The binder covers a small patch on a nuclear transport factor 2 family protein from Alphaproteobacteria. The patch consists of a helical stretch rich in alanine and leucine, the loop that follows it, and the edge of a neighboring helix.

Target sequence: MDAEAVFRIEHACARLIRHYANLNDAGRWEDVADLYTEDAIFCRPSAPDEEIHGRAAILSSFLARPGRMTCHLVTNIVVDVASDREAAAFSRIVLYQADPAPDGPVARHTLAQPLIGTFTDRLVLLKAGWRFSERRGSLTIR

Starting binder sequence: SEEEKEEEQRMLEEVVEEFLAKAKSEGRSESVIEAYELLREMIREGEIKATREELKQRLQALFN

The two are predicted to dock like this:
């Protein structure tokens, strides 16, 4: 695979990882679920040993979460291109959480420290574009 | 209390049933329909952590 193809795949997968975080923070749960393959596996960072199987179950899990305002900062993204249709990625997340603001879109300061974690991903190219086939979270510091 | 938990569960089920019916009538994707069915089962098993108001707002946003 030539360098230009590798660069384009790295860019597409990194964009997907960043886009996921933004959709997640916006509460756009159907759009988040659409970033997974139909039979994908998701492990929440807070429960890394619990595999959630399938796009529908993943969407259901997001709809069932307690209400929180979140900000996911994603960094240290490394994409390893395996082929023109398969990639693996690692990223680190810094998660700030707050209770929803009673009087506006800006949350009030909380005393909770941010959660620091990682995602280890597998991605595949489908007709509709790149999608997560696996997204396995883990916490490092809480 | 036990009575308050049963009432909350019933209210949650009513919310999900309303939006499940709406999703079916609008022809939403199979994955979305299945997700609502799974959510209903989570409520019946007492496994959901969202409040009734949170769930209603989330589901309404998906249809607005």
């Amino acid at each position: 695979m030539d360098a230009e193809a590798v660069f384009r795949i790295e860019h597409a997968c990194a964009r997907l990882i960043r886009h996921y975080a933004n959709l997640n923070d916006a509460g756009r749960w159907e759009d988040v679920a659409d970033l997974y393959t139909e039979d994908a596996i998701f492990c929440r960072p807070s429960a890394p040993d619990e595999e959630i199987h399938g796009r529908a179950a993943i969407l259901s899990s997001f709809l069932a979460r307690p209400g929180r305002m979140t900000c996911h900062l994603v960094t240290n993204i490394v994409v390893d291109v395996a082929s023109d249709r398969e990639a693996a990625a690692f990223s680190r997340i810094v998660l700030y959480q707050a209770d929803p603001a009673p009087d506006g879109p800006v949350a009030r300061h909380t005393l909770a420290q941010p959660l620091i974690g990682t995602f280890t991903d597998r991605l595949v190219l489908l007709k509709a574009g790149w999608r997560f086939s696996e997204r396995r979270g883990s916490l490092t510091i809480r | 209390s036990e009575e308050e938990k049963e009432e909350e569960q019933r209210m949650l089920e009513e919310v999900v049933e309303e939006f499940l019916a709406k999703a079916k009538s609008e022809g939403r994707s199979e994955s979305v329909i299945e997700a609502y069915e799974l959510l209903r089962e989570m409520i019946r098993e007492g496994e959901i952590k969202a409040t009734r108001e949170e769930l209603k707002q989330r589901l309404q946003a998906l249809f607005n």

The binder's second helix lies along the target's A56 to A64, while its third helix and the connecting loop reach the target's L63 to G67. All structures and effects here come from prediction, so real binding may differ. Each variant is compared with the baseline, the best design so far.

## Positions 28 and 35

The binder's R28, in a loop, forms a salt bridge with the target's E30, and its A35, in the second helix, rests against the target's A56 and L59. What happens with R28->Y and A35->N together?

The calculation strongly disfavors the pair and cannot place the binder reliably. Losing the charge or crowding a polar group into the alanine's space could each be responsible. The starting design remains the baseline.

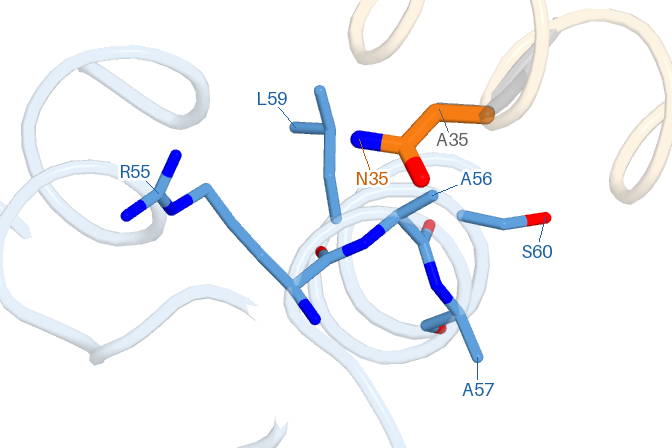
A35->N laid onto the earlier design's pose near target A56, L59 and S60, with the old side chain gray, the new one orange and target residues blue. These views use one predicted model apiece and draw its polar contacts as dashes; only those that persist from model to model count as bonds in the text.

## Position 36

The binder's Y36, in the second helix, leans on the target's L63. What does removing its hydroxyl with Y36->F do?

The variant is expected to be a much stronger binder and becomes the baseline. F36 still meets the same leucine, so the contacts alone do not explain the gain. A purely nonpolar ring may suit this spot because it has no hydroxyl to bury.

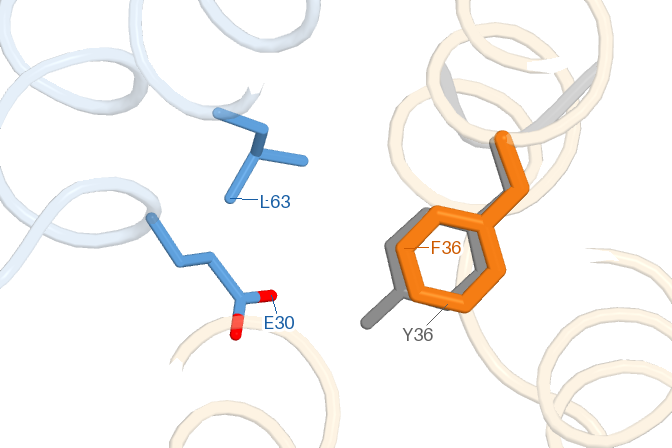
Y36->F with target E30 and L63.

## Position 62

In the third helix, the binder's L62 touches the target's E30. How does L62->F fare?

It scores below the baseline and is dropped. The ring adds contacts with the target's L59 and L63, but the binder's K49 loses its backbone hydrogen bond to the target's A64. The added contact may come with a small shift in the binder's seating.

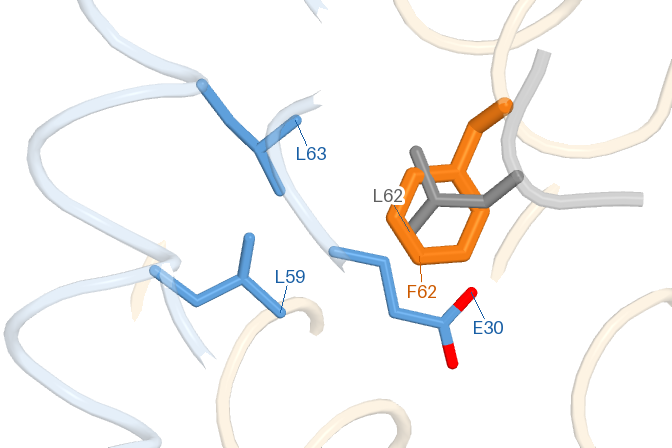
L62->F with target E30, L59 and L63.

## Position 39

The binder's L39, in the second helix, lies against the target's L63 and A64, and a hydrogen bond links its backbone to the target's S60. What follows from L39->Y?

The result is a large predicted loss, with no dependable bound arrangement. Tyrosine is probably too bulky or too polar for this central spot, and leucine stays.

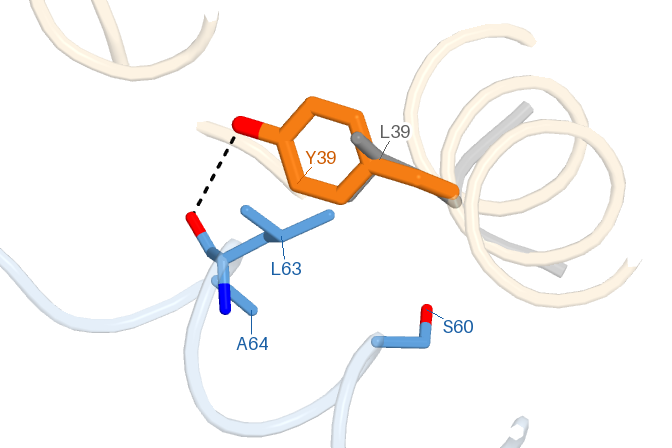
L39->Y with target S60, L63 and A64.

## Position 28

The binder's R28 pairs with the target's E30. What is the effect of R28->K, which keeps the positive charge?

It is predicted to be harmful, so arginine is retained. The salt bridge survives, but the backbone bond from binder K49 to target A64 disappears. Arginine's longer reach and broader charged group may hold the pose better.

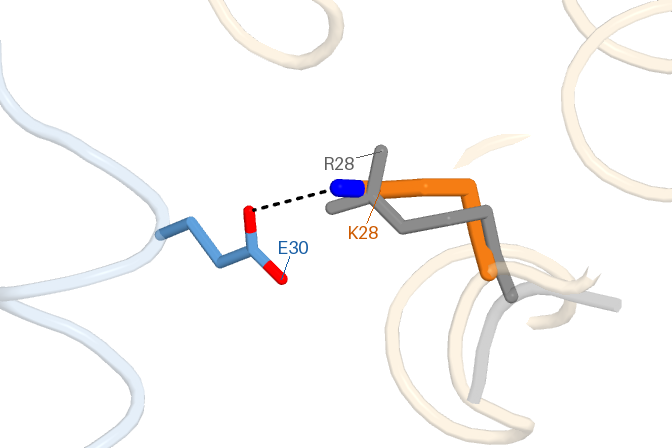
R28->K with target E30.

## Positions 38 and 58

The binder's L38, in the second helix, covers the target's A56 and A57. Its R58, in the third, touches the target's L63 and hydrogen bonds to the backbone of L63 and R65. How do L38->E and R58->K do together?

This variant is expected to be a much weaker binder and is discarded. E38 meets the target's A57 and S60 but leaves A56, while K58 keeps the bond to R65 and loses the one to L63. The backbone bonds from binder A35 and L39 to target S60 also go. A charge beside the alanines and lysine's more limited hydrogen bonding are both plausible costs.

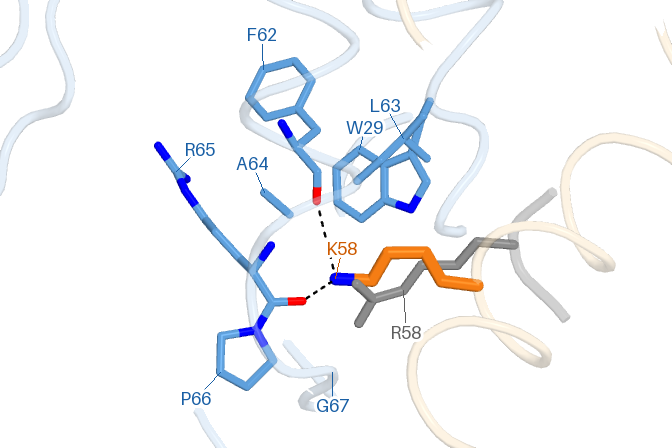
R58->K with the target stretch F62 to G67 and W29.

## Position 34

The binder's E34, in the second helix, sits against the target's A56. Where does E34->Y land?

It lands below the baseline in the calculation and is not kept. Y34 still touches that alanine, but binder K49 loses its bond to target A64, and binder E54 no longer rests against target G67. The local contact offers no clear reason for these distant changes.

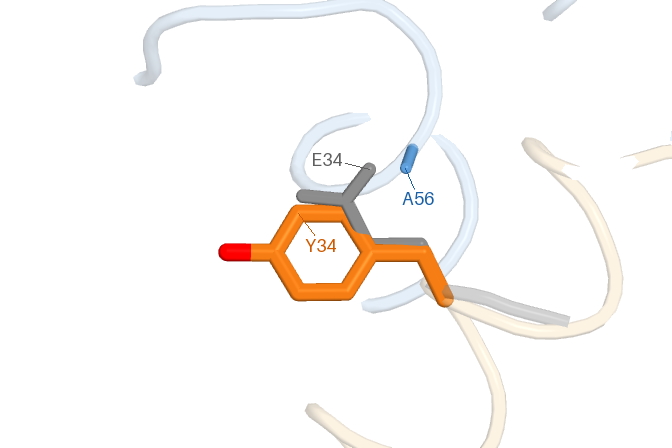
E34->Y with target A56.

## Position 48

In the connecting loop, the binder's I48 contacts the target's A64. What comes of I48->W?

The calculation disfavors it, and the baseline stands. W48 reaches the same alanine, but binder L39 loses its hold on target S60 and A64, and binder K49 loses its backbone bond. The large ring likely pushes its neighbors away from the target.

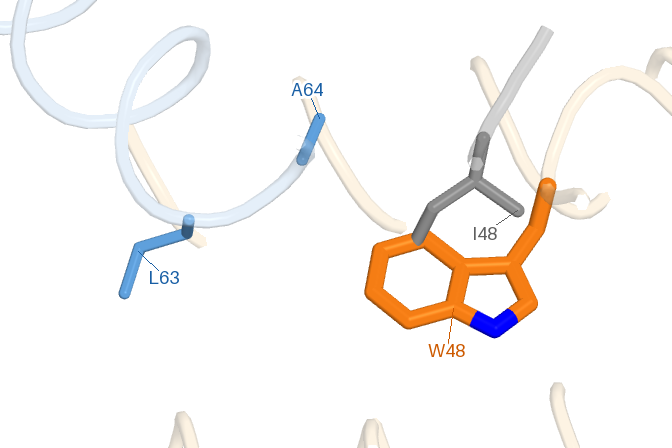
I48->W with target L63 and A64.

## Positions 38 and 48

The binder's L38 covers the target's A56 and A57, and its I48 meets the target's A64. What if L38->T accompanies I48->W?

The pair scores far below the baseline, yields no trustworthy pose and is dropped. Tryptophan alone costs less, which suggests that the short, polar threonine adds harm, perhaps by leaving the alanines poorly covered.

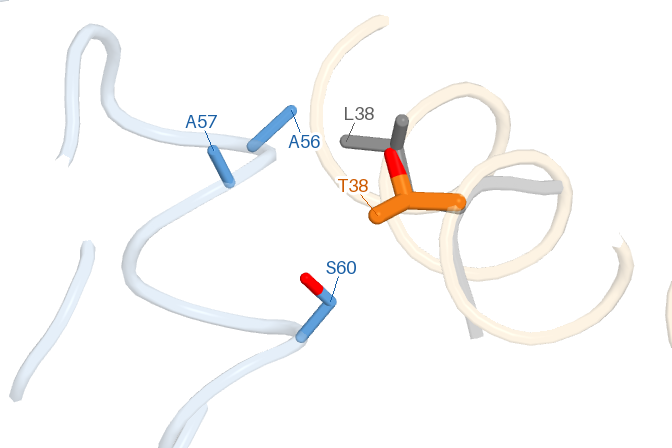
L38->T with target A56, A57 and S60.

## Positions 34 and 38

The binder's E34 and L38 both touch the target's A56, and L38 also reaches A57. How does combining E34->V with L38->E turn out?

It is predicted to be very harmful and is set aside. V34 keeps the contact with target A56, while E38 touches A57 and hydrogen bonds to S60. The backbone bonds from binder A35 and L39 to that serine vanish, as in the other variant carrying E38. Glutamate may compete for the serine, though valine could share the blame.

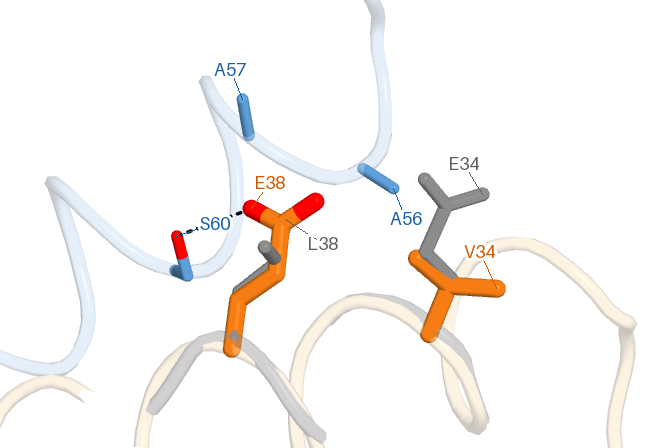
L38->E and E34->V with target A56, A57 and S60.

## Positions 39 and 58

The binder's L39 engages the target's S60, L63 and A64, and its R58 bonds to the backbone of the target's L63 and R65. What do L39->M and R58->A bring?

They bring a large predicted loss, and neither is kept. M39 touches the same residues as leucine, without the hydrogen bond. A58 only grazes target L63, and binder K49 lets go of target A64 and P66. Removing arginine's hydrogen bonds is a likely cost, but it cannot be separated from the methionine's effect.

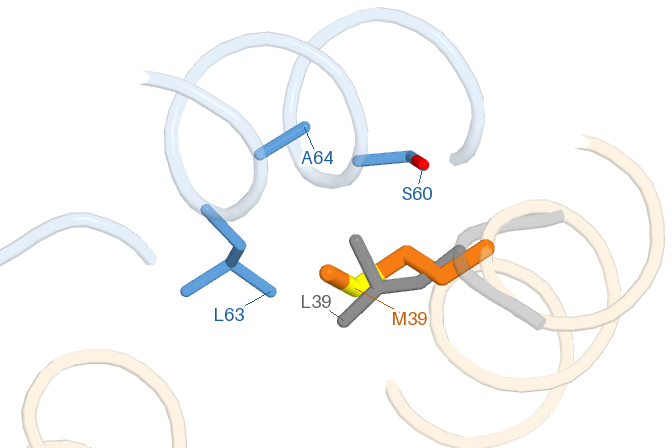
L39->M with target S60, L63 and A64.

## Position 34 again

The binder's E34 lies beside the target's A56. How does the shorter, neutral side chain of E34->N compare?

It is strongly disfavored by the calculation, so glutamate stays. N34 hardly reaches the alanine, and the distant contacts lost with tyrosine are lost again. Every replacement here removes a negative charge and a good helix former, and either property may matter.

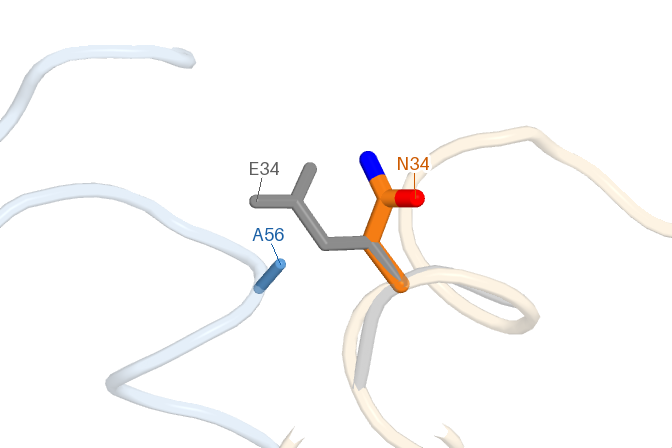
E34->N with target A56.

## Position 31

Early in the second helix, the binder's S31 only brushes the target's R55 and A56. What does the extra methyl group of S31->T do?

The mutation is predicted to be helpful and joins the baseline. T31 settles against target R55, probably filling space that serine leaves open. The gain comes even though binder A35 loses contact with target A56, and binder K49 with target A64 and P66.

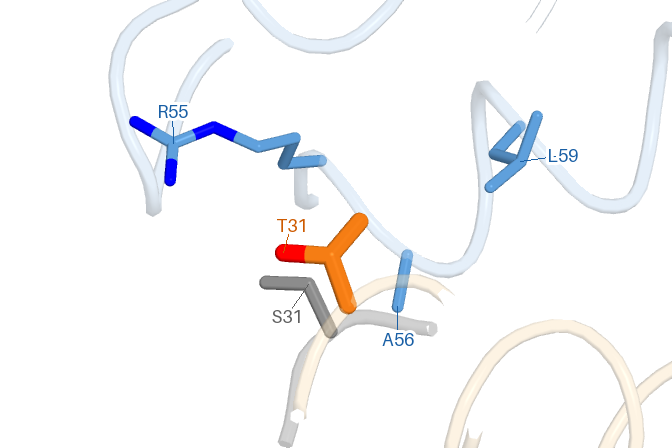
S31->T with target R55, A56 and L59.

## Position 29

The binder's S29, in the loop before the second helix, makes only glancing contact with the target's E30. What is the outcome of S29->V?

A much weaker binder is expected, with no reliable placement on the target, and serine is retained. So faint a contact does not explain the loss. Serines in such places often cap the start of a helix, which valine cannot do.

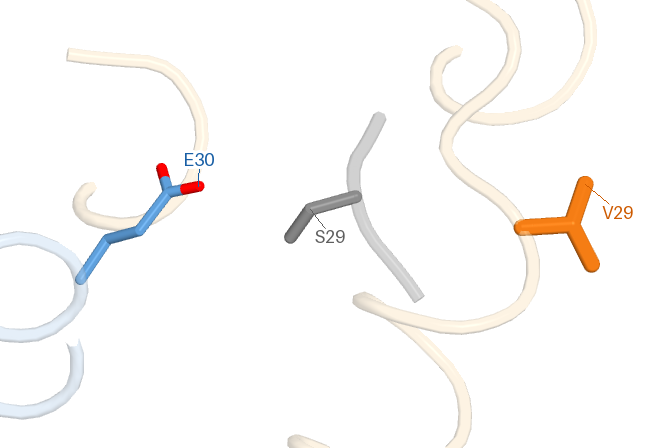
S29->V laid onto the earlier design's pose beside target E30.

## Position 49

In the current baseline, the binder's loop residue K49 has no lasting contact with the target. What happens when K49->G removes its side chain?

The mutation is predicted to be harmless but brings no gain, so it is not adopted. Binder G49 and A50 both form backbone bonds with target A64, and binder E54 bonds to the backbone of target G67. Greater loop flexibility may offset these additions.

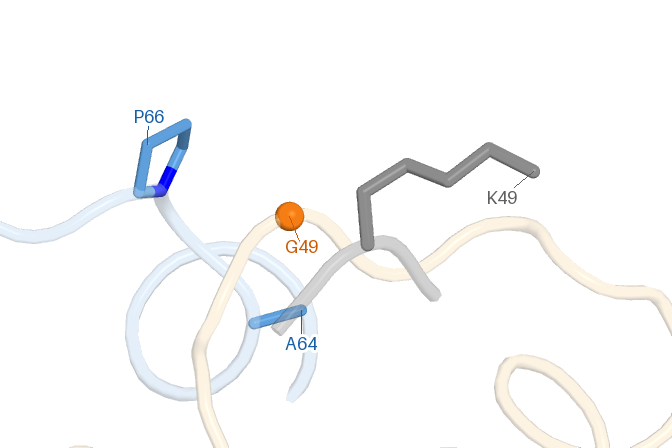
K49->G with target A64 and P66.

## Position 62 again

With T31 present, the binder's L62 now rests on the target's L63. How does L62->F fare in this setting?

It scores about level with the baseline, which stays unchanged. F62 touches target E30 as well as L63. The earlier penalty coincided with losing the binder's K49 backbone bond, which this baseline already lacks, and that may explain the difference. The larger ring is favored in neither setting.

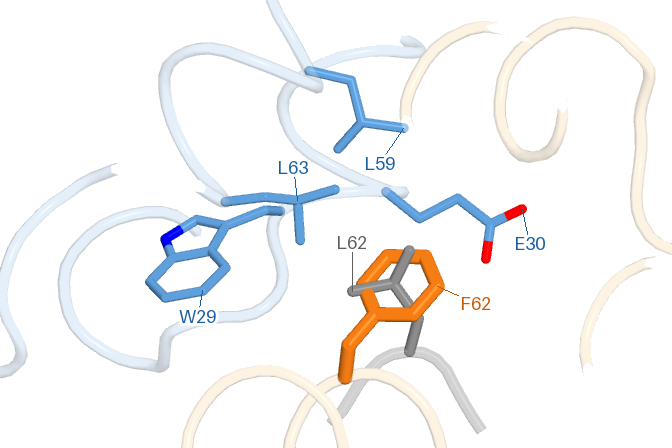
L62->F with target W29, E30, L59 and L63.

## Positions 43 and 48

The binder's I43, in the second helix, has no persistent target contact, while its I48 meets the target's A64. What results from trimming both with I43->A and I48->V?

The calculation favors the pair, and both enter the baseline. A43 stays off the target, and V48 keeps the contact with A64. Binder K49 regains its backbone bond, binder A35 returns to target A56, and binder M42 reaches target S60, although the backbone bonds to that serine are lost. Less bulk may let the loop settle closer, consistent with tryptophan's cost at 48, but neither mutation is tested alone.

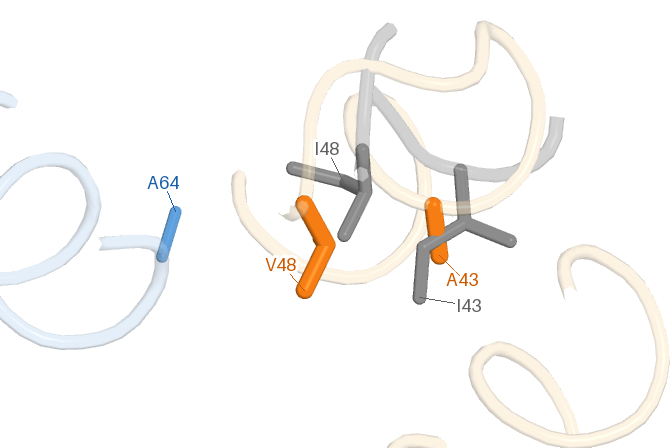
I48->V and I43->A with target A64.

## Position 54

In the third helix, the binder's E54 hydrogen bonds to the backbone of the target's G67. What does reversing its charge with E54->K do?

The prediction is essentially unchanged, and glutamate stays. K54 touches the glycine without the hydrogen bond, while binder A35 and L39 recover their bonds to target S60 and binder R58 meets target W29. These changes may balance, or the charge at this edge may matter little.

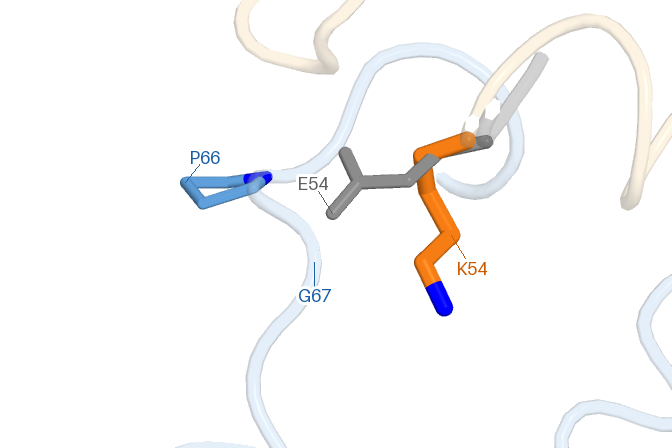
E54->K with target P66 and G67.

## Positions 38 and 49

The binder's L38 covers the target's A56 and A57, and its K49 bonds to the backbone of target A64 and touches P66. How do L38->I and K49->R perform?

Together they are predicted to be neutral and are not carried forward. I38 covers both alanines and reaches target S60, and R49 keeps lysine's contacts, while binder M42 leaves target A64 and binder L62 leaves target E30. Each mutation preserves the side chain's character, which probably explains the tolerance.

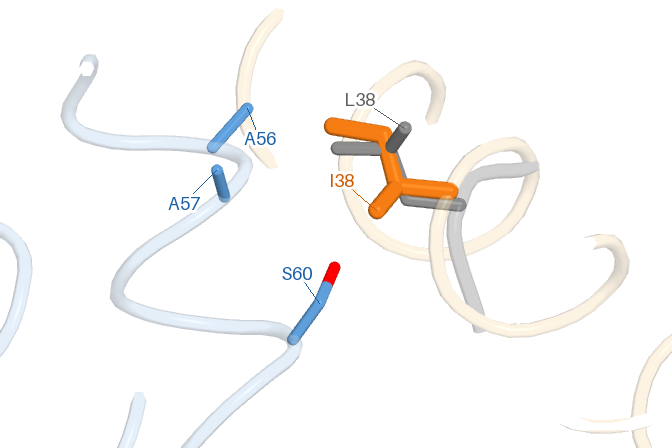
L38->I with target A56, A57 and S60.

## What the predictions favor

The best design carries S31->T, Y36->F, I43->A and I48->V. It is expected to be a much stronger binder than the start, and its interface is modelled with confidence.

Final binder sequence: SEEEKEEEQRMLEEVVEEFLAKAKSEGRSETVIEAFELLREMAREGEVKATREELKQRLQALFN

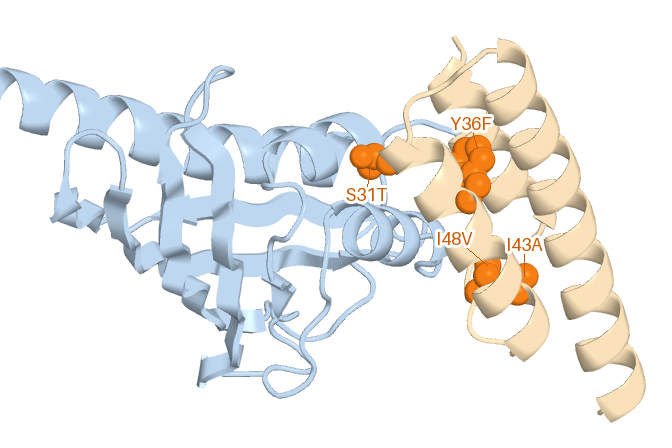
The final complex, with the target pale blue, the binder pale orange and side chains that differ from the start as orange spheres.

The predictions favor a close, mostly nonpolar fit along the target's A56 to A64. On the binder, that means phenylalanine at 36 against target L63, leucine at 39, and leucine or possibly isoleucine at 38 over the target's alanines. Threonine at binder position 31 suits target R55, and valine at 48 suits target A64, at least alongside alanine at 43. The binder's small A35 and its R58, which bonds to the target's backbone, seem worth keeping, though both are changed only in pairs.

Around this core, the calculation prefers the binder's R28 opposite target E30, along with its S29 and E34. Binder positions 49 and 54 are more forgiving. The changes to avoid are large rings at 34, 39 and 48, and probably polar side chains at 38, while extra bulk at 62 brings no predicted gain. Added contacts alone are a poor guide here: the favored mutations add or remove only a few atoms.